Side-chain replacements in a nanobody against an ArsR family regulator

The starting design is a 119-residue nanobody that sits against the strands, loops and neighbouring helices of an ArsR family transcriptional regulator from Methanomicrobia. All three of its binding loops, CDR1, CDR2 and CDR3, reach the target, with some help from the framework.

The target sequence, which may be one domain of the protein: MNSSLNDINYEKLEKLPPSAKLVFKTLEANGQMTQKDIIRETILPSRTVRYALNRLKEEKILLERFYFLDSRQSLYEIKRPMSNALAV

The starting nanobody: EVQLVESGGGLVQPGGSLRLSCAASGFDFKKYFMSWVRQAPGKGLEWVATIRPRGGRADYVDSVKGRFTISRDNAKKSLYLQMNSLRAEDTAVYYCARPGTSPDEAMYRGQGTLVTVSS

Structure prediction before any mutation:
């Protein structure tokens, strides 16, 4: 059965730890967030959030962009599939 | 396409107030950090303030803290900057900005609205 990219993301997510699932749902609900924002919102330890973000990046579920206010930080967001928004 | 349209600029005396508005279209406004940046005559762009996608926490350059308030209305796809206690050094063209995707990609911004603070 063919799945949309969102369904594929959820299948990948199913295999990930609860912390990665929580971080994913937090980004899904809030849009772009810094790592500090994610820590604040999830109340997870900073090491746990970093691990979750790395796992989500490895699975190509999220994008990382510059935060020009502080170049040491990134903005994280859920990757939006072009095909799942209907063909471009 | 991404479109950002600033308004609300004008001539004001020192100590006065202005409220800037920005109408956004062409993207999912509620999912993005939004910023105000400004460019004083003969100078480069200066970041002024940034607000998170869902509102709440905002960040400001030190020179405007306590005087300026950034806010947003996600239902109206609008961004605002309340500027109080204006000073001559606040004179600039103010731009509503959405971050680009890389350091080489320009931020998305409108054509700007001029604020002149002069007696």
């Amino acid at each position: 059965m063919n799945s949309s990219l969102n369904d594929i993301n959820y299948e990948k997510l199913e295999k990930l730890p609860p912390s990665a699932k929580l971080v994913f749902k937090t980004l899904e609900a809030n849009g772009q967030m810094t790592q500090k924002d994610i820590i604040r919102e999830t109340i997870l330890p900073s090491r746990t959030v970093r691990y979750a973000l790395n796992r989500l990046k490895e699975e190509k579920i999220l994008l990382e962009r510059f935060y020009f206010l502080d170049s040491r930080q990134s903005l994280y967001e859920i990757k939006r599939p072009m095909s799942n928004a209907l063909a471009v | 396409e991404v479109q950002l349209v600033e308004s609300g600029g004008g001539l004001v005396q020192p100590g006065g107030s202005l409220r800037l508005s920005c109408a956004a279209s062409g993207f999912d406004f509620k999912k993005y950090f939004m910023s105000w940046v400004r460019q004083a005559p003969g100078k480069g762009l200066e970041w002024v303030a940034t607000i998170r996608p869902r509102g709440g926490r905002a960040d400001y350059v030190d020179s405007v803290k306590g005087r300026f308030t950034i806010s947003r209305d996600n239902a109206k796809k609008s961004l605002y900057l309340q500027m109080n206690s204006l000073r001559a050094e606040d004179t600039a063209v103010y731009y509503c900005a959405r971050p680009g995707t890389s350091p080489d990609e320009a931020m998305y911004r409108g054509q700007g609205t001029l604020v002149t603070v002069s007696s």

Residues are numbered sequentially along each chain, not by an antibody scheme. Every structure and binding effect described here is computed, not measured in a laboratory.

CDR1 gathers around the target's Q32. CDR2 extends toward the target's helical residues N30, D37 and R40, while CDR3 lies along its R65, F66 and F68. Each mutant is compared with the baseline, the best design so far.

1. What happens when F33K puts a lysine in CDR1? Predicted binding is much weaker. In the baseline, F33 rests against the target's Q32, Y67 and L75, and its backbone hydrogen bonds to Q32. With lysine, the nanobody cannot be placed reliably. A flexible, charged side chain is probably a poor match for this largely nonpolar patch.

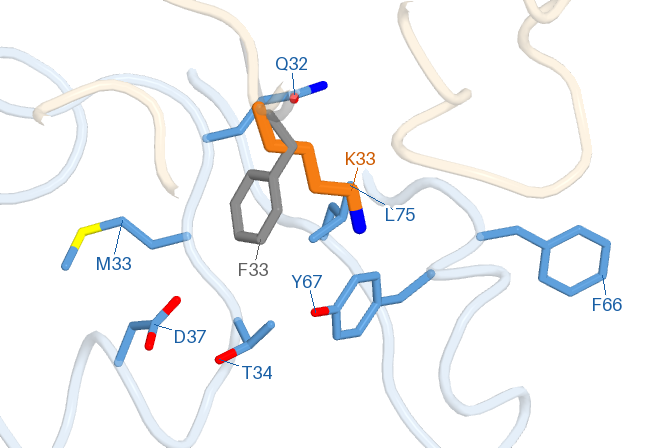
F33K, laid onto the earlier design's pose, with the old side chain in gray, the new one in orange and target residues including Q32, Y67 and L75 in blue. Throughout, dashed lines are the polar contacts of just the one model drawn; the discussion ignores those that don't recur across predictions.

2. How does P53Y, a replacement in CDR2, fare? The modelled interface deteriorates sharply. Proline lies against the target's Q32, whereas the tyrosine mutant has no dependable pose. Proline is compact and restricts the backbone, so the larger ring may both crowd the site and alter the loop's shape.

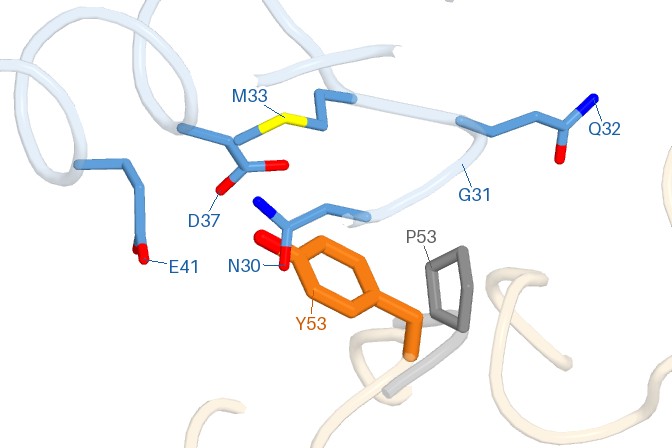
P53Y beside the target's N30, G31 and Q32.

3. What does adding a hydroxyl group through F33Y do? Predicted binding is weaker. Tyrosine retains the ring that meets the target's Q32, Y67 and L75 in the baseline, yet the mutant's placement is uncertain. The site may lack the room or the hydrogen-bond partner that a polar tip needs.

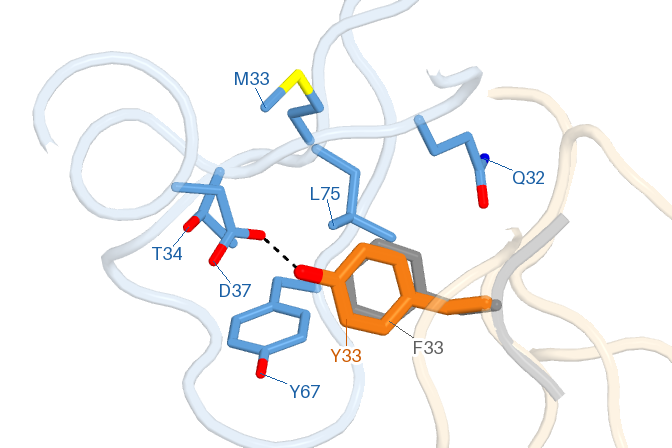
F33Y among the target's Q32, T34, Y67 and L75.

4. What comes of trading arginine for histidine in CDR2, with R52H? The modelled interface deteriorates. R52 forms a salt bridge with the target's D37, and no trustworthy arrangement emerges for histidine, which is shorter and mostly neutral. This mutant alone cannot separate the loss of the bridge from an awkward fit of the new ring.

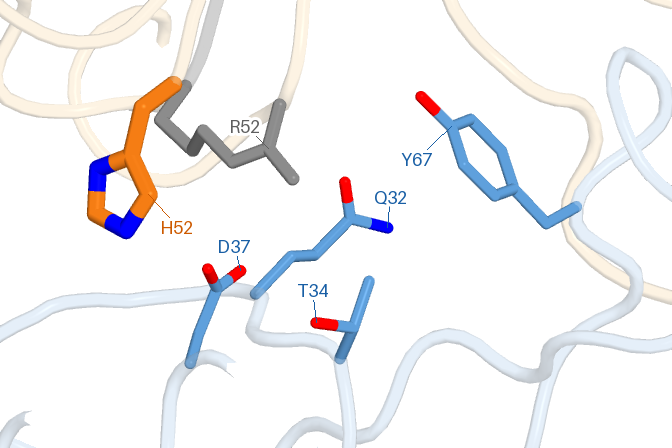
R52H near the target's T34, D37 and Y67.

5. How does the design respond to D59L, also in CDR2? Predicted binding is far weaker. The aspartate only grazes the target's Y67 and L69. Those might seem suitable neighbours for leucine, but the mutant yields no reliable pose, and such light original contacts do not explain so large a loss.

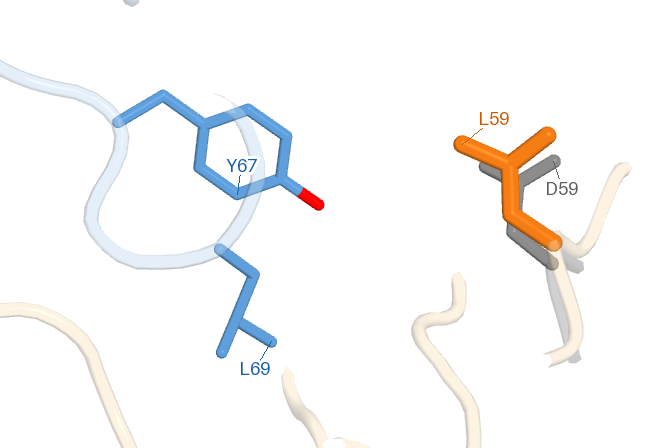
D59L next to the target's Y67 and L69.

6. What is the effect of K31Y in CDR1? Predicted binding is much stronger. Lysine hydrogen bonds to the backbone of the target's E28, but holds a positive charge near its R80. Tyrosine gives up that bond and lies against R80, preserving the contact with the target's G31 and the backbone bond to its Q32. Exchanging repulsion for a ring against arginine plausibly explains the gain. In CDR3, A106 takes over from P103 at the target's F66. This mutant becomes the baseline.

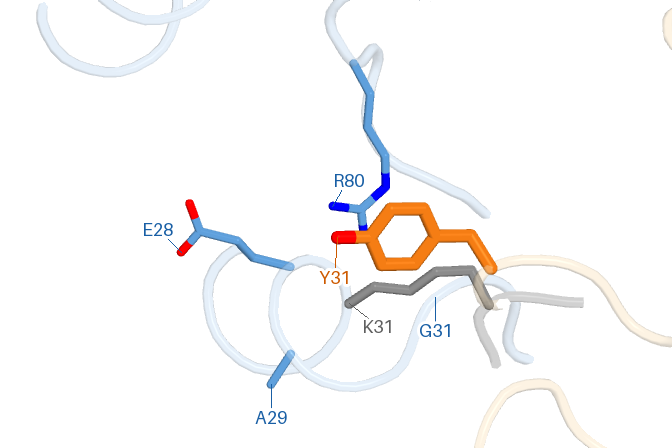
K31Y with the target's E28, G31 and R80.

7. Does R57Q, in CDR2, make a difference? Predicted binding is about the same, so the baseline keeps arginine. R57 bridges to the target's D37 while leaning on the like-charged R40, and glutamine merely brushes R40. Attraction and repulsion disappear together and may roughly cancel. The framework's W47 also picks up contact with the target's F68.

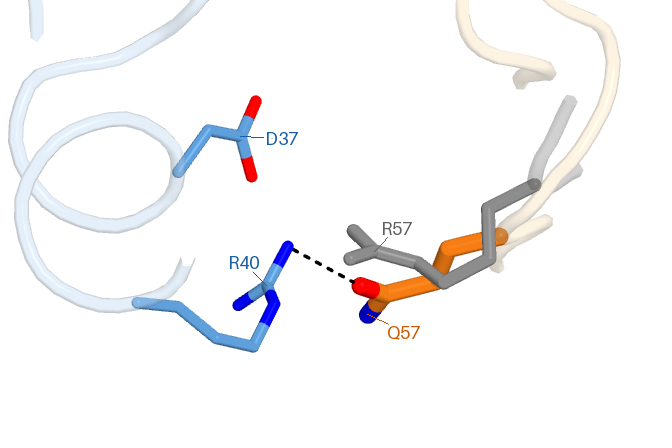
R57Q alongside the target's D37 and R40.

8. What if Y31E places a negative charge in CDR1? The modelled interface deteriorates greatly. Glutamate retains the backbone bond to the target's Q32 but loses the packing against its G31 and R80, and no salt bridge with R80 appears. Contacts also reshuffle in the other two loops. The ring's broad surface seems to serve this position better than an opposite charge does.

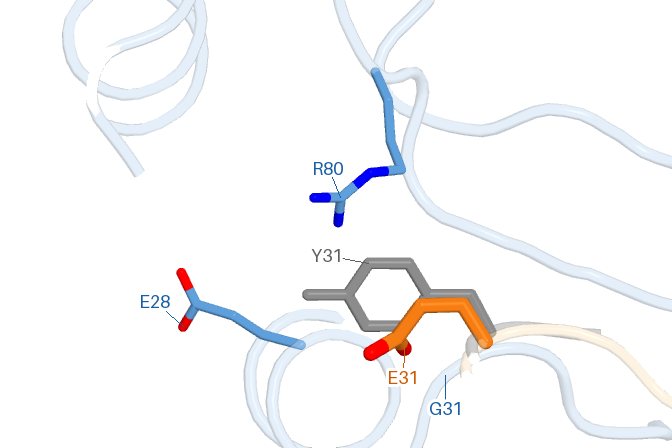
Y31E near the target's E28, G31 and R80.

9. How does P99I in CDR3 compare? The modelled interface holds about level, and proline stays. In the current baseline P99 touches the target's L75. Isoleucine meets its Y67 instead, while the binder's A106 loses contact with the target's F66. One nonpolar contact appears to stand in for another.

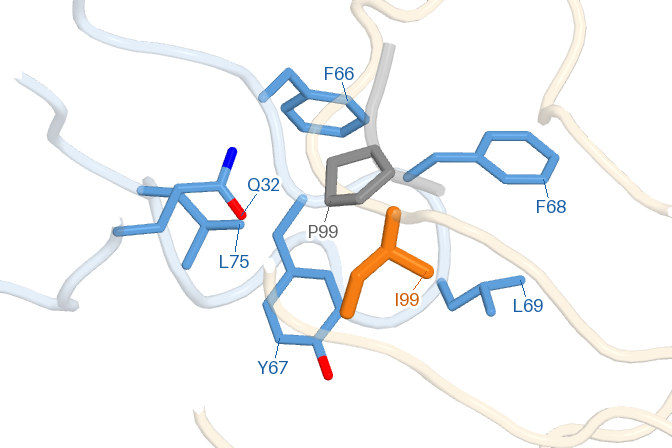
P99I among the target's Y67, F68 and L75.

10. What follows from A106P, further along CDR3? The modelled interface improves. Alanine touches the target's F66, whereas proline has no lasting target contact. The pose shifts, bringing the binder's F33, T50 and P99 onto the target's F68 as M107 leaves it. F33 and P99 also release the target's T34 and L75, respectively. The benefit is probably indirect, with proline constraining the loop in a way that favors this new seating. A106P joins K31Y in the baseline.

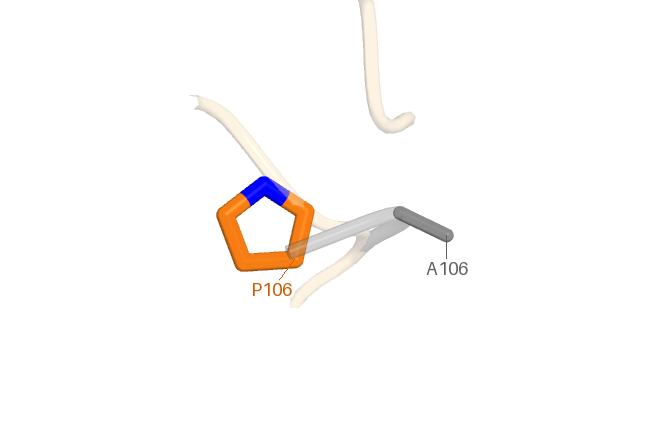
A106P, with the old binder laid onto the new pose and no target residue close enough to draw.

11. What does leucine do in CDR2, as P53L? Predicted binding is much weaker. Proline still sits against the target's Q32 in the baseline, and leucine leaves the complex without a well-defined pose. Since an aliphatic side chain fares poorly just as tyrosine does, nonpolar character alone seems insufficient here.

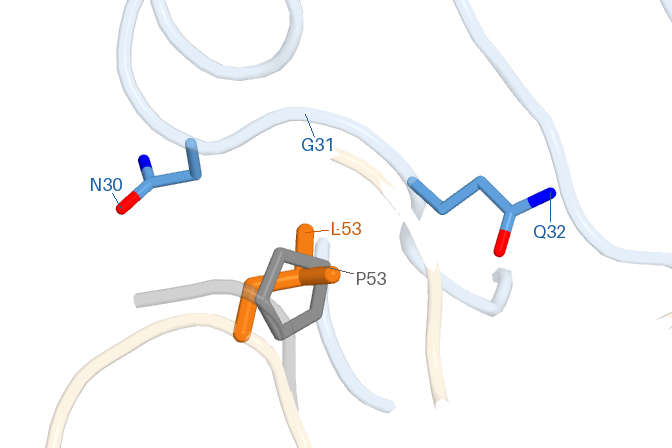
P53L beside the target's N30, G31 and Q32.

12. And lysine at the same position, P53K? The modelled interface deteriorates severely. Lysine could in principle hydrogen bond to the target's Q32, where proline packs, but no credible placement results. Three chemically different replacements now suggest that proline's small size or backbone constraint is what counts.

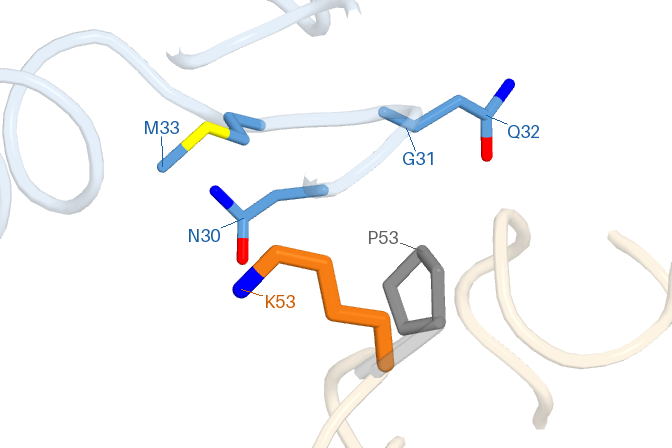
P53K with the target's N30, G31, Q32 and M33.

13. How does T50L, at the start of CDR2, turn out? Predicted binding is weaker. Threonine touches the target's F68, while leucine reaches its Y67 and L69 instead. F68 also loses the binder's F33, though it gains W47. The bulkier side chain may disturb the packing around F68 more than its new contacts can repay.

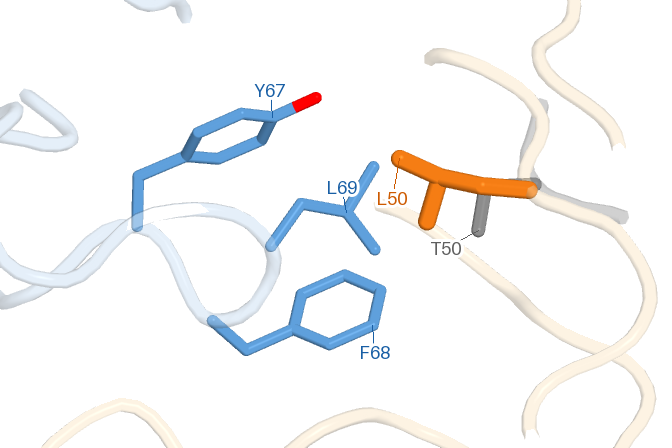
T50L next to the target's Y67, F68 and L69.

14. What happens with methionine in CDR1, through F33M? The modelled interface deteriorates. On the target, methionine keeps the backbone bond to Q32 and the contacts with Y67 and L75, but packs against M33 in place of Q32 and F68. The pose moves, and despite new contacts elsewhere, the binder's T50 leaves F68 and its T101 leaves the target's R65 and F66. Taken with lysine and tyrosine, this suggests a preference for a flat, wholly nonpolar ring.

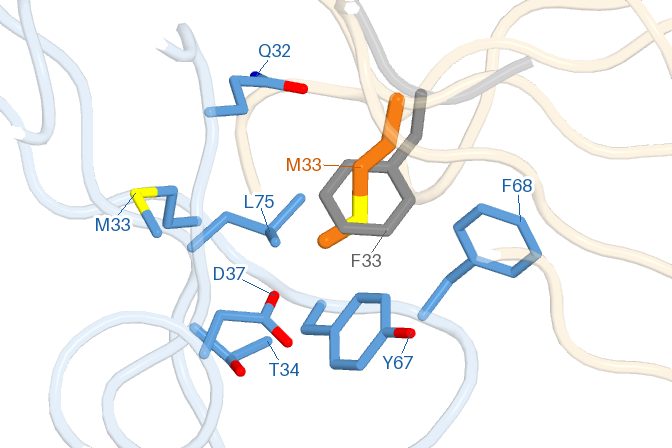
F33M among the target's Q32, M33, Y67, F68 and L75.

15. Does G26K, at the start of CDR1, change anything? Predicted binding is essentially unchanged, and the replacement is not kept. Neither glycine nor lysine makes persistent contact with the target, which probably explains why the added size and charge are tolerated.

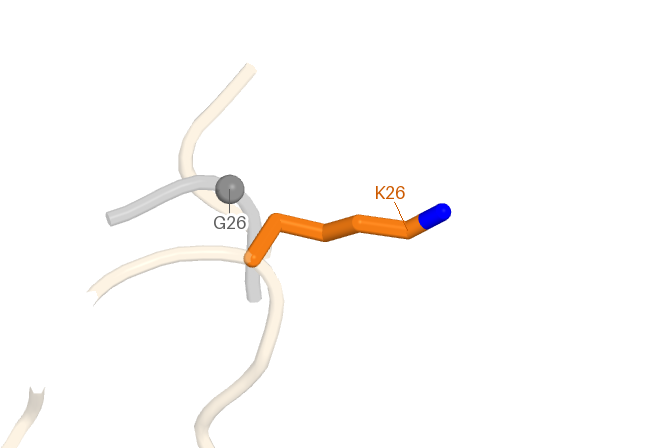
G26K, with no target residue near enough to be shown.

16. What does M107D bring to CDR3? Predicted binding is stronger. Methionine has no stable partner on the target in this baseline, whereas aspartate forms a salt bridge with the target's strand residue R65, the likely source of the gain. The binder's D59 and P103 also settle against the target's L69 and F68, respectively, while T101 loses a backbone bond to the target's F66. M107D is carried forward with K31Y + A106P.

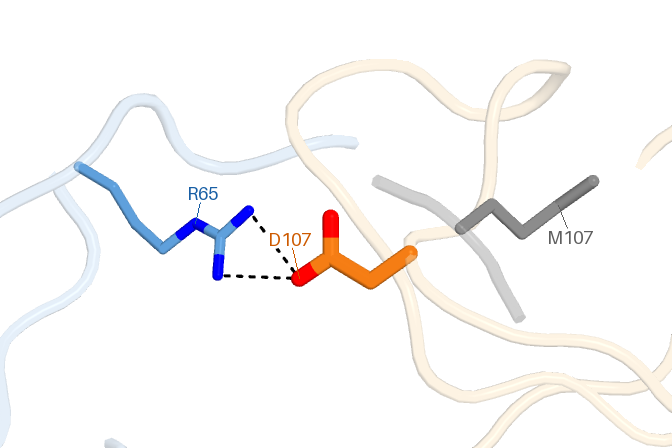
M107D and the target's R65.

17. What is the result of G100W, from the smallest residue to the largest, in CDR3? The modelled interface deteriorates. Glycine only skims the target's R65, F66 and F68, while tryptophan spreads across its R65, F66, Y67, S74 and L75. The pose shifts, however: although the binder's P99 gains contacts, its F33 loses Y67 and F68, and its T50 loses F68. The new surface seems to come at the expense of more valuable packing.

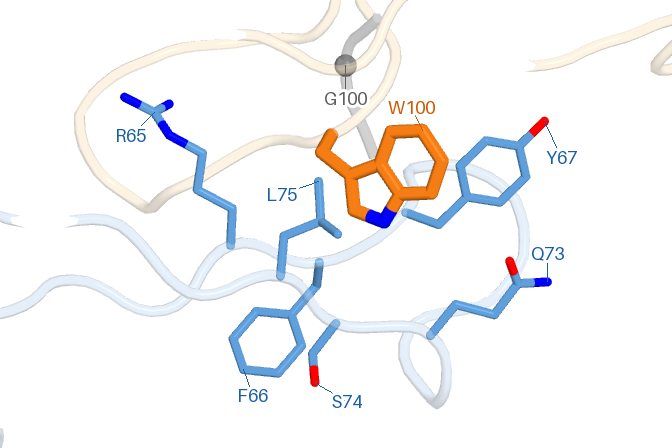
G100W with the target's R65, F66, Y67, S74 and L75.

18. How does P103A, in the same loop, affect the design? Predicted binding is far weaker. Proline rests on the target's F68, and alanine keeps no regular contact. The nanobody moves and makes other contacts, but its F33 leaves F68 and its D59 leaves the target's L69. This proline may both supply packing surface and hold CDR3 in shape.

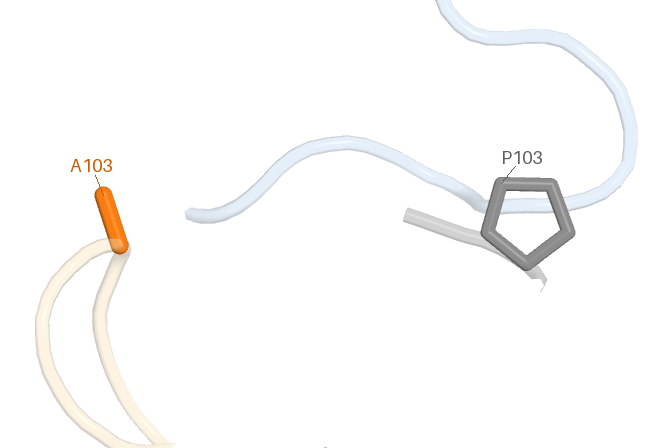
P103A, with the old binder laid onto the new pose and no target residue within drawing range.

19. What about asparagine in CDR2, as R52N? Predicted binding stays about the same, and the baseline stands. Arginine bridges to the target's D37 but lies near its positive R40. Asparagine has no sustained target contact, while the binder's R57 gains a hydrogen bond to the target's Y67. The bridge therefore looks dispensable, and the loss with R52H more likely reflects something particular to histidine.

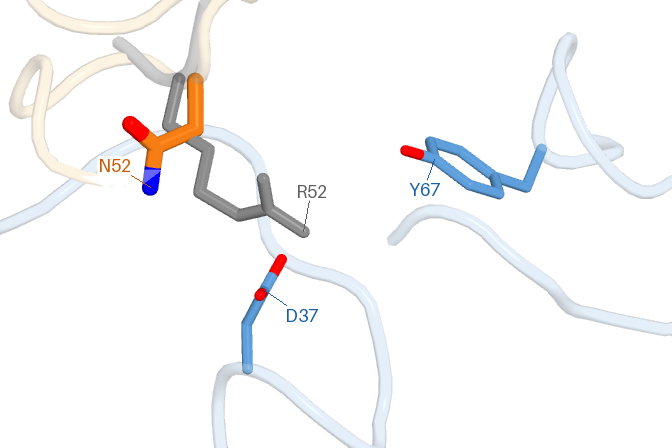
R52N near the target's D37 and Y67.

The best design overall is K31Y + A106P + M107D, with much stronger predicted binding than the start and a confidently modelled interface.

Its sequence: EVQLVESGGGLVQPGGSLRLSCAASGFDFKYYFMSWVRQAPGKGLEWVATIRPRGGRADYVDSVKGRFTISRDNAKKSLYLQMNSLRAEDTAVYYCARPGTSPDEPDYRGQGTLVTVSS

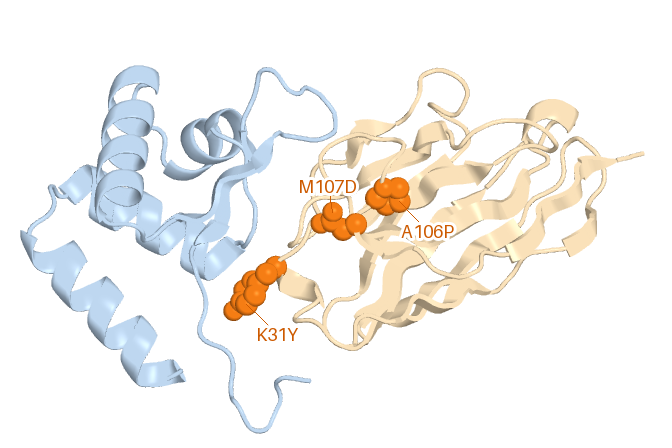
The whole final complex, with the target in pale blue, the binder in pale orange and the side chains that differ from the start as orange spheres.

The predictions favor a binder that holds two target loops at once, one around Q32 and the other spanning Y67 to L69. On the binder, phenylalanine at 33 links them and outperforms the charged, hydroxylated and flexible alternatives tried. Tyrosine at 31 suits the target's G31 and R80 better than lysine or glutamate, and a compact proline at 53 suits its Q32. The target's F68 is met by the binder's F33, T50, P99 and P103, an arrangement that proline at 106 appears to support indirectly.

Among the binder's charges, the predictions favor aspartate at 107, opposite the target's R65, and keeping aspartate at 59, though the reason for the latter is unclear. The CDR2 arginines near the target's D37 and R40 seem less important, since R52N and R57Q are each tolerated, as are G26K and P99I elsewhere. The changes to avoid are extra bulk at binder positions 50, 53 and 100, histidine at 52, leucine at 59 and alanine at 103. Added contacts do not ensure stronger predicted binding, especially when they pull the binder's F33 away from the target's F68.